The target is a bacterial YgjP-like metallopeptidase domain-containing protein.

Target sequence: MLTGLSEEPLKSRGDEIKYDTVACGGAAISYGWCHSHRKTLGITVRPDKSVSVRVPLRTSVKDIRSFVASRAEWVLTEWKKLDAQPTQKPQDFGRGAVFMYQGNAYRLEFTKGLRRSLHLHDDLLILTAPEILSEENVRRMIDRWYRKQAFDAVNERSIECHHRMLEEGIPLPPITIRSMKTRWGSYSYRTRRITLNLNLIKAPQACLDYVIIHELCHIKIRHHGPDFWRMVSCYVPDYLTVRKQLKSYT

Starting minibinder sequence: MRRRISFEEFKEKFLEATGVEDDEDAEDAIRQLYYYALWIMSNRYRRLQAASPEEAEEILEEALEELREEFPELDEDQLDFMYAFLEYLYRV

Predicted starting complex, target first:
Amino acid sequence: MLTGLSEEPLKSRGDEIKYDTVACGGAAISYGWCHSHRKTLGITVRPDKSVSVRVPLRTSVKDIRSFVASRAEWVLTEWKKLDAQPTQKPQDFGRGAVFMYQGNAYRLEFTKGLRRSLHLHDDLLILTAPEILSEENVRRMIDRWYRKQAFDAVNERSIECHHRMLEEGIPLPPITIRSMKTRWGSYSYRTRRITLNLNLIKAPQACLDYVIIHELCHIKIRHHGPDFWRMVSCYVPDYLTVRKQLKSYT
Amino acid sequence: MRRRISFEEFKEKFLEATGVEDDEDAEDAIRQLYYYALWIMSNRYRRLQAASPEEAEEILEEALEELREEFPELDEDQLDFMYAFLEYLYRV
Repeated sequence: MLTGLSEEPLKSRGDEIKYDTVACGGAAISYGWCHSHRKTLGITVRPDKSVSVRVPLRTSVKDIRSFVASRAEWVLTEWKKLDAQPTQKPQDFGRGAVFMYQGNAYRLEFTKGLRRSLHLHDDLLILTAPEILSEENVRRMIDRWYRKQAFDAVNERSIECHHRMLEEGIPLPPITIRSMKTRWGSYSYRTRRITLNLNLIKAPQACLDYVIIHELCHIKIRHHGPDFWRMVSCYVPDYLTVRKQLKSYT
Repeated sequence: MRRRISFEEFKEKFLEATGVEDDEDAEDAIRQLYYYALWIMSNRYRRLQAASPEEAEEILEEALEELREEFPELDEDQLDFMYAFLEYLYRV
């Protein structure tokens, strides 16, 4: 089940973003929030450390404040992680900027057209729009495009990888795609769900397949012992090479 | 492995059969529906391979009910189309 792949923007259907601050344990957490069609409250900490909250329709301000307070320790932890990261070069979003997709480099190109769209042609990532877009709008279009590509690829490859492992008699778990900083994937024994890193879409398809197969193997073998790696090697004989490739997409 | 129809082919047939207007929101919904159907049938593959014709029908009805619960907005024409697609996937 792939219900965790719903990616609704914080700002939807003209709802304005409102701002608030809650105090928790000597710290103040400022956040933007808006109503959405979600059934549950959701909170996100962005790379710039801003906090965004999406809430169901008719959620009271009191409930929103309580929710954020209940997540305060997590927010503070996420902020510490962001502060500890080495400075990375910002992604360039101008003409000729390089975007990785399935192991290949594509250069951003702009064209004029009736509708906003993104597609690949030769070695170009072609962004079409009726007007010149701000850098932020270009970034949003490309982020959405990556999420769509990842949704398709993960669905297609997970079904194919699971079919290759049919003799193991394991289920194909629900898969969630998320931006992750410290790992490529995980399998939860409690929820029986796989989580895959969105950045896998930038790596070669063999890398995506490897991570899927790796997490499927965890259904039968929890720990990374000799039995685990023997199982992985049955389906990915060159997994050591693939692991090396994945390091370059960190 | 037998080739199944692509998302693009599925979308085209779905739009033709159901009359849904083709816009970005419809495409996103149809895409979710396509891959969800593939996912529920992939998890039923072994049961279906071992099933009698009578058991297979029961398994397909189970799958359709799970799909209906996930997509409560589907009307009867859309559900009829989806059942035919599940039968197609069973044969492939």

Every structure and every effect on binding described here is a computed prediction, not a laboratory measurement.

Is the binder predicted to bind the target better with W39R? W39, on the binder's helix 2, lies against the target's M1 and its loop residues L172, P173 and P174, and hydrogen bonds to the backbone of L172.

No, about the same, so the starting design remains the baseline. Arginine keeps contact with L172 and P174 but loses the rest. Its long aliphatic stem can probably cover enough of this nonpolar loop to stand in for the ring.

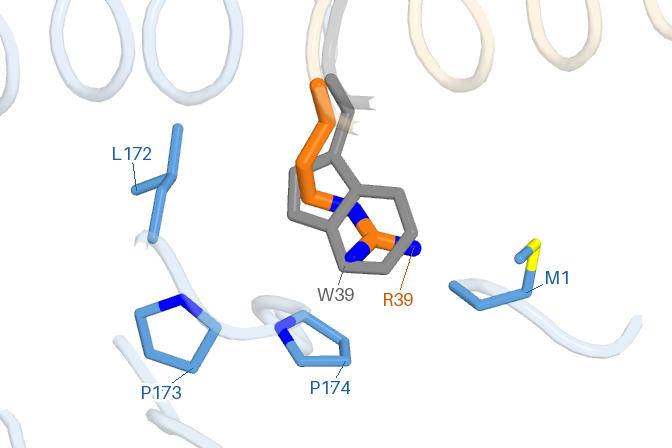
W39R beside the target's M1, L172, P173 and P174, with the old side chain in gray, the new one in orange and target residues in blue. Dashes in these pictures mark polar contacts in a single prediction; the text counts only contacts that most of the models share.

What is your verdict on Y35F, L38F and E70R together: a help, a hindrance, or neither? On helix 2, Y35 rests on the target's F151, D152, N155 and E156, hydrogen bonding to E156, while L38 meets the target's I159. E70, on helix 3, only grazes the target's M1.

A large predicted hindrance, and the baseline stands. The variant has no reliable placement on the target, so its contacts cannot be read. Losing the tyrosine hydroxyl or crowding I159 with a ring could be responsible, but this step cannot separate the replacements.

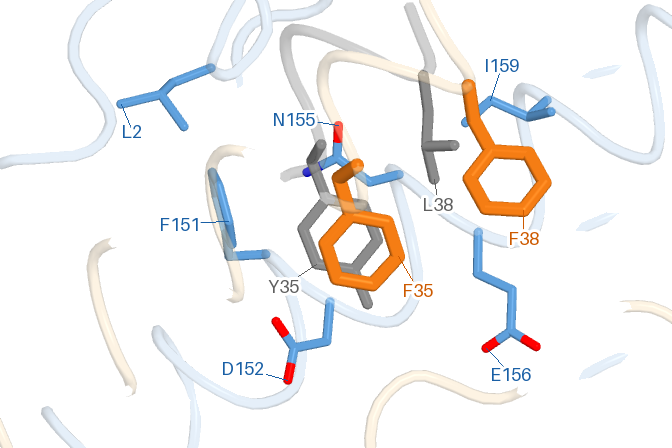
Y35F and L38F with the target's F151, D152, N155, E156 and I159.

Is the N43F variant better, worse, or the same as the baseline? N43, on helix 2, touches the target's L172 and hydrogen bonds to its backbone.

Far worse in the prediction, with no dependable bound arrangement, and it is dropped. Phenylalanine cannot make that hydrogen bond and needs much more room. This spot probably calls for a small polar group, even beside a leucine.

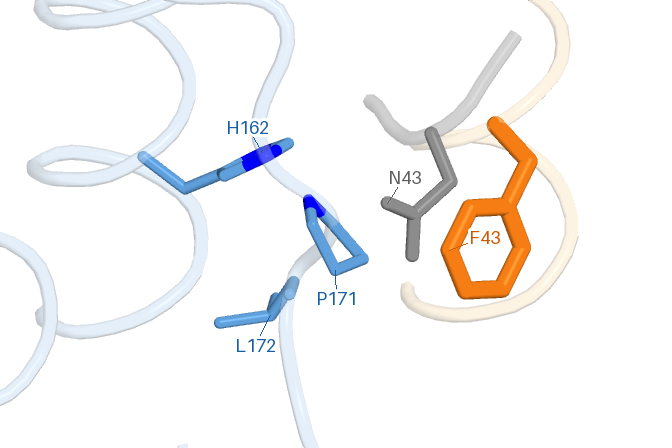
N43F with the target's H162, P171 and L172.

Would M1I hurt the binder's grip? The binder's own M1 sits in its opening loop and leans on the target's H163.

No, predicted binding holds steady, and the baseline is unchanged. Isoleucine makes no lasting contact with the target, which suggests that the methionine's contact contributes little.

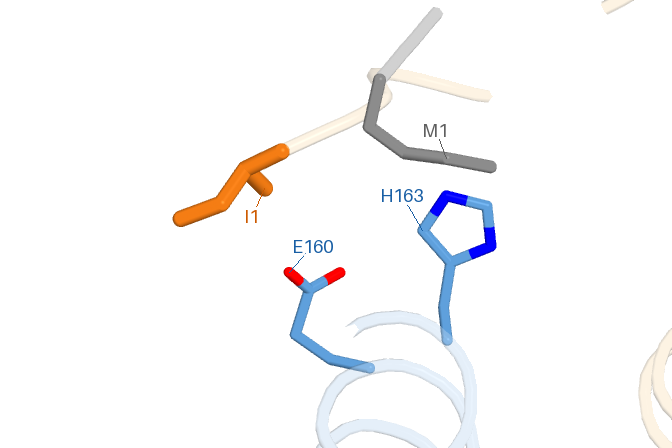
The binder's M1I with the target's E160 and H163.

Does the model expect better binding with E27D? E27 is on helix 2 and has no consistent partner on the target.

Yes, better, and this becomes the baseline. D27 forms a salt bridge with the target's K148. The charge is the same, so the gain likely comes from geometry: the shorter, less flexible side chain holds its carboxylate where the lysine can meet it.

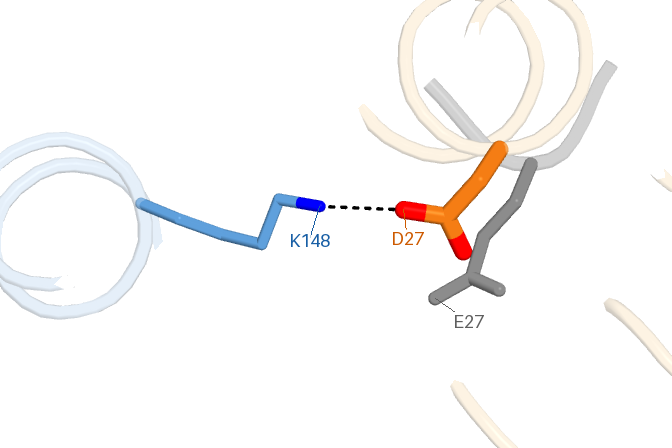
E27D with the target's K148.

Are Q32E, Y35H and Y45D together a help, a hindrance, or neither? All are on helix 2. Q32 brushes the target's F151, Y35 covers the target's patch from F151 to E156, and Y45 lies against the target's H163 and L166.

A severe hindrance by prediction, so none is kept. The model cannot settle on a complex. Shrinking both tyrosines while adding charges near nonpolar target residues may cost too much packing, though no single replacement can be blamed.

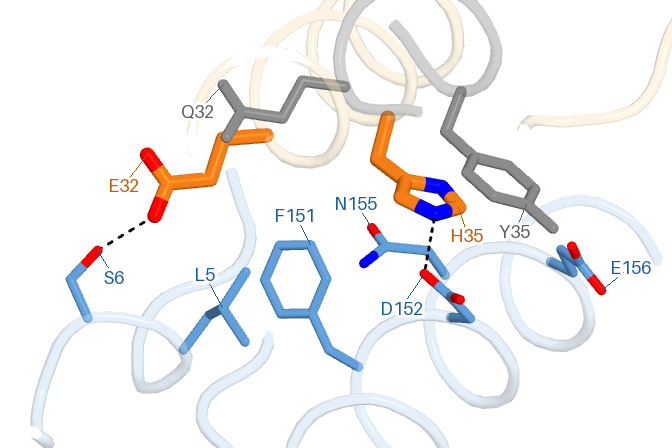
Y35H and Q32E with target residues including F151, D152, N155 and E156.

How does the variant with R31S, Y34K and Y45I compare with the baseline? Along helix 2, R31 forms a salt bridge with the target's D152 and lies against F151 and the like-charged K148. Y34 just reaches the target's E156, and Y45 covers the target's H163 and L166.

It is predicted to be much worse, with no trustworthy docking, and is set aside. Serine is too short and lacks the charge to replace arginine's bridge, and isoleucine lacks tyrosine's flat face. Either loss, or the added lysine, could matter.

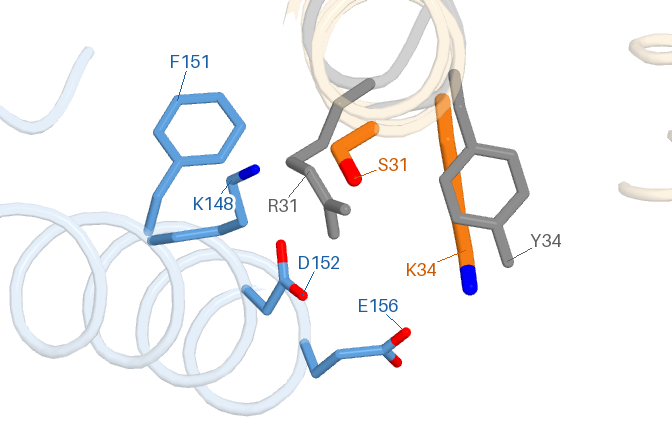
R31S and Y34K, laid onto the earlier design's pose, with the target's K148, F151, D152 and E156.

Would L38N, S42D and L64E together weaken the grip? On helix 2, L38 meets the target's I159, and S42 lightly touches the target's I159, H162 and L172. L64, on helix 3, has no regular target contact.

Yes, predicted binding falls sharply, and the baseline stays. No credible bound position emerges. Asparagine is a poor match for the nonpolar I159, and a charge at 64 might unsettle the binder's own fold. The share owed to aspartate at 42 is unknown.

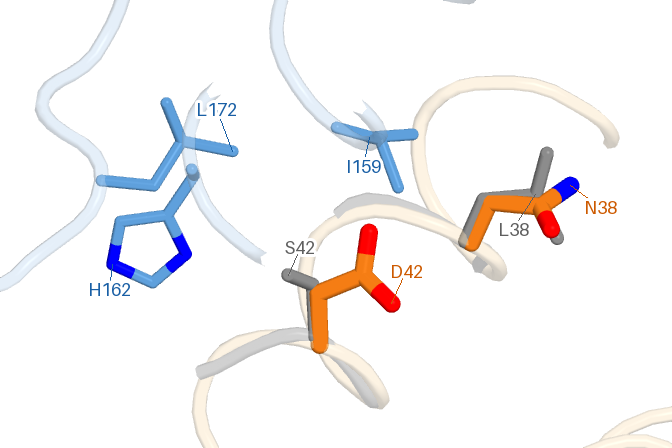
S42D and L38N, laid onto the earlier design's pose, with the target's I159, H162 and L172.

Is the binder expected to bind better with W39R and S42Q together? W39 covers the target's loop from L172 to P174 and bonds to its backbone, while S42 only skims the target's I159, H162 and L172.

Yes, better, and both enter the baseline. R39 again rests on L172 and P174. Q42 fits against I159, H162 and L172 and hydrogen bonds to H162, although the binder's R4 loses a salt bridge with the target's E156. Since W39R alone made little difference earlier, the likely source of the gain is glutamine filling space that serine left open, perhaps in concert with the arginine.

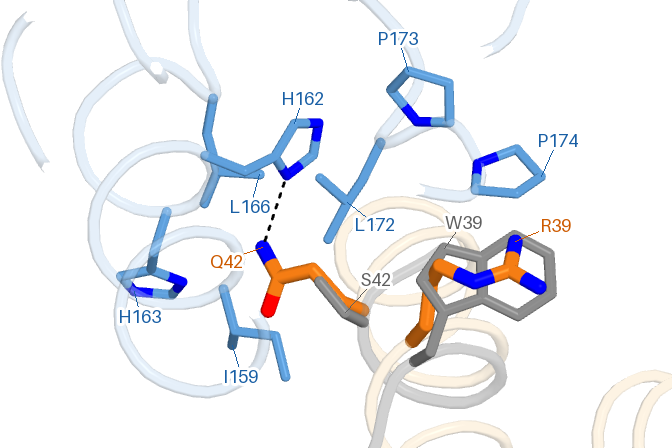
W39R and S42Q with target residues including I159, H162, L172 and P174.

What would you say of D75N: help, hindrance, or neither? D75 lies in a binder loop and has no persistent contact with the target.

A predicted help, and it joins the baseline. N75 has no persistent target contact either, so the contacts do not explain the gain. Removing a charge from this acidic stretch of the binder might steady its fold.

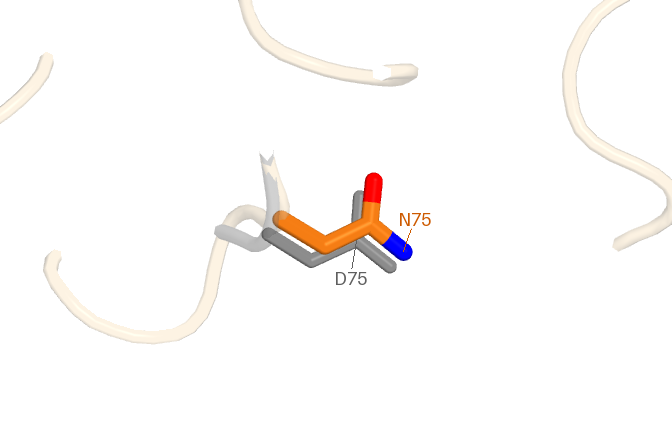
D75N, with no target residue close enough to be drawn.

Is the variant with Q42E, D80G and A84S better, worse, or the same? Q42 sits against the target's I159, H162 and L172, with a hydrogen bond to H162. D80 and A84, on helix 4, have no stable target partners.

Better, the model says, and all three are carried forward. E42 keeps glutamine's contacts and adds the target's H163, hydrogen bonding to both its side chain and its backbone. The binder's R4 gains a salt bridge with the target's E160, while G80 and S84 still lack partners. A carboxylate suits neighboring histidines, which can donate hydrogen bonds, so E42 is a plausible cause, though it is not tested alone.

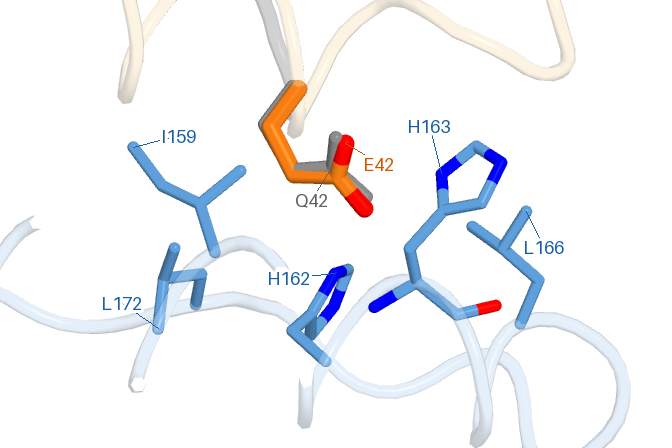
Q42E with the target's I159, H162, H163, L166 and L172.

Would Y34F loosen the binder's hold? In the current baseline, Y34 on helix 2 makes no sustained contact with the target.

No, predicted binding stays about level, and the baseline is retained. F34 also has no lasting contact, so the hydroxyl seems dispensable here. The bridge from the binder's R4 to the target's E160 disappears at no evident cost.

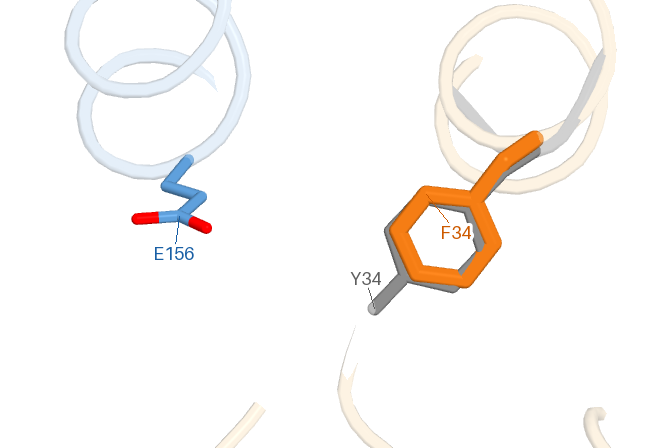
Y34F with the target's E156.

Do Y35H and R46Y together improve predicted binding? Y35 spans the target's F151, D152, N155 and E156, hydrogen bonding to E156. R46, also on helix 2, touches the target's L166 and hydrogen bonds to its backbone.

No, it gets worse, and neither is kept. H35 loses E156 and bonds to D152 instead, while the binder's Q32 comes to rest on the target's F151. Y46 still touches L166 but loses the backbone bond. Histidine's shorter reach and the loss of arginine's hydrogen bond donors are both reasonable explanations.

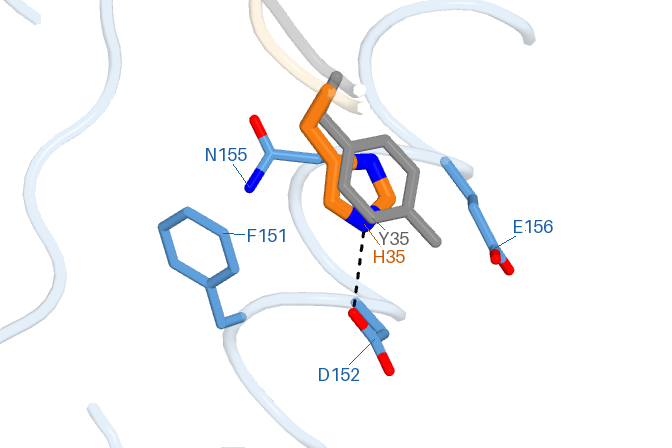
Y35H with the target's F151, D152, N155 and E156.

Does R4K help, hinder, or do neither? R4, in the binder's opening loop, forms a salt bridge with the target's E160.

Neither, really, as far as the prediction goes, so the baseline holds. K4 finds no regular partner, and the binder's E42 loses touch with the target's L172. The R4 bridge has come and gone between variants and is probably peripheral.

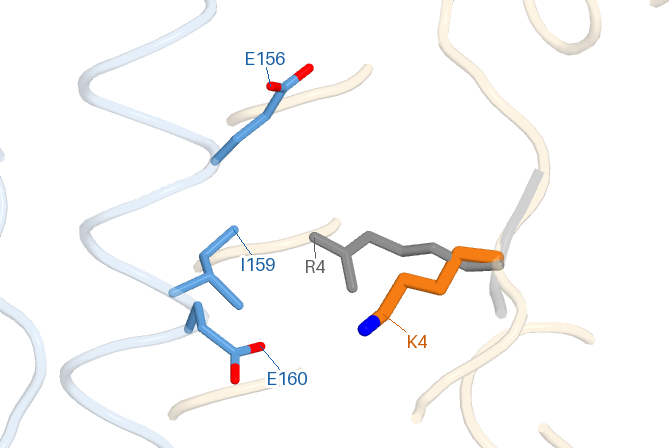
R4K with the target's E156, I159 and E160.

Do R39L and Y45N leave the binder better, worse, or the same? R39 lies along the target's L172 and P174, and Y45 against the target's H163 and L166.

Worse by prediction, and the pair is dropped. L39 touches only L172, N45 touches only L166, and the binder's R4 loses its bridge to the target's E160. Both new side chains are shorter, so reduced coverage is the likely cost, though its division between them is unknown.

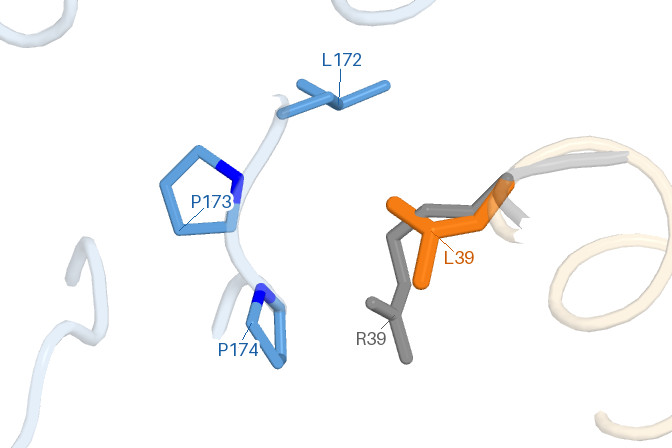
R39L with the target's L172, P173 and P174.

The best design overall carries E27D, W39R, S42E (by way of glutamine), D75N, D80G and A84S. It is predicted to bind far better than the start, with a confidently modelled interface.

Its sequence is: MRRRISFEEFKEKFLEATGVEDDEDADDAIRQLYYYALRIMENRYRRLQAASPEEAEEILEEALEELREEFPELNEDQLGFMYSFLEYLYRV

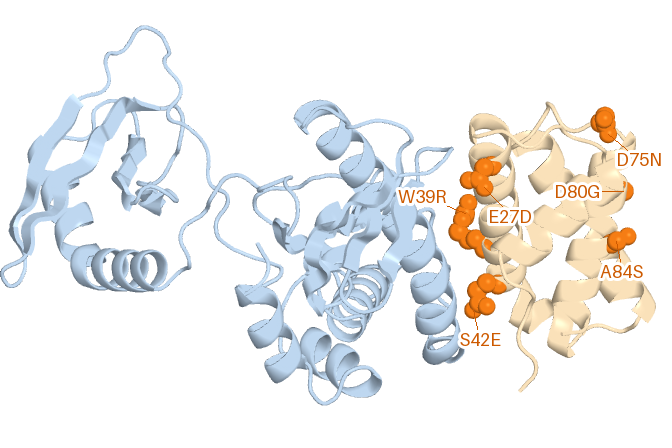
The whole final complex, with the target in pale blue, the binder in pale orange and side chains that differ from the start as orange spheres.

So what does this target want? The predictions favor a binder that lays helix 2 along the target's helical surface from R144 to L166 and the adjoining loop. At one end, acidic binder residues meet basic target residues: E24 and D28 pair with R144, and a short aspartate at 27 pairs with K148. In the middle, the favored design keeps arginine at 31 for the target's D152, tyrosine at 35 for its F151 and E156, and leucine at 38 for its I159.

At the other end, the predictions favor a long side chain at 39, tryptophan or arginine, across the target's L172 and P174, and glutamine or glutamate at 42 to reach the target's H162, with glutamate also engaging H163. The binder's N43 and R46 supply hydrogen bonds to the target's backbone, and Y45 covers the target's H163 and L166. Binder positions 1, 4 and 34 tolerate the conservative replacements tried, and asparagine is favored at 75 for reasons the interface does not reveal.

The clearest thing to avoid is a bulky nonpolar ring at 43. The predictions also discourage shortening 31, 35 or 45, or replacing L38, Y35 or R46 with side chains that give up their fit or hydrogen bonds, though those warnings all rest on replacements made in combination.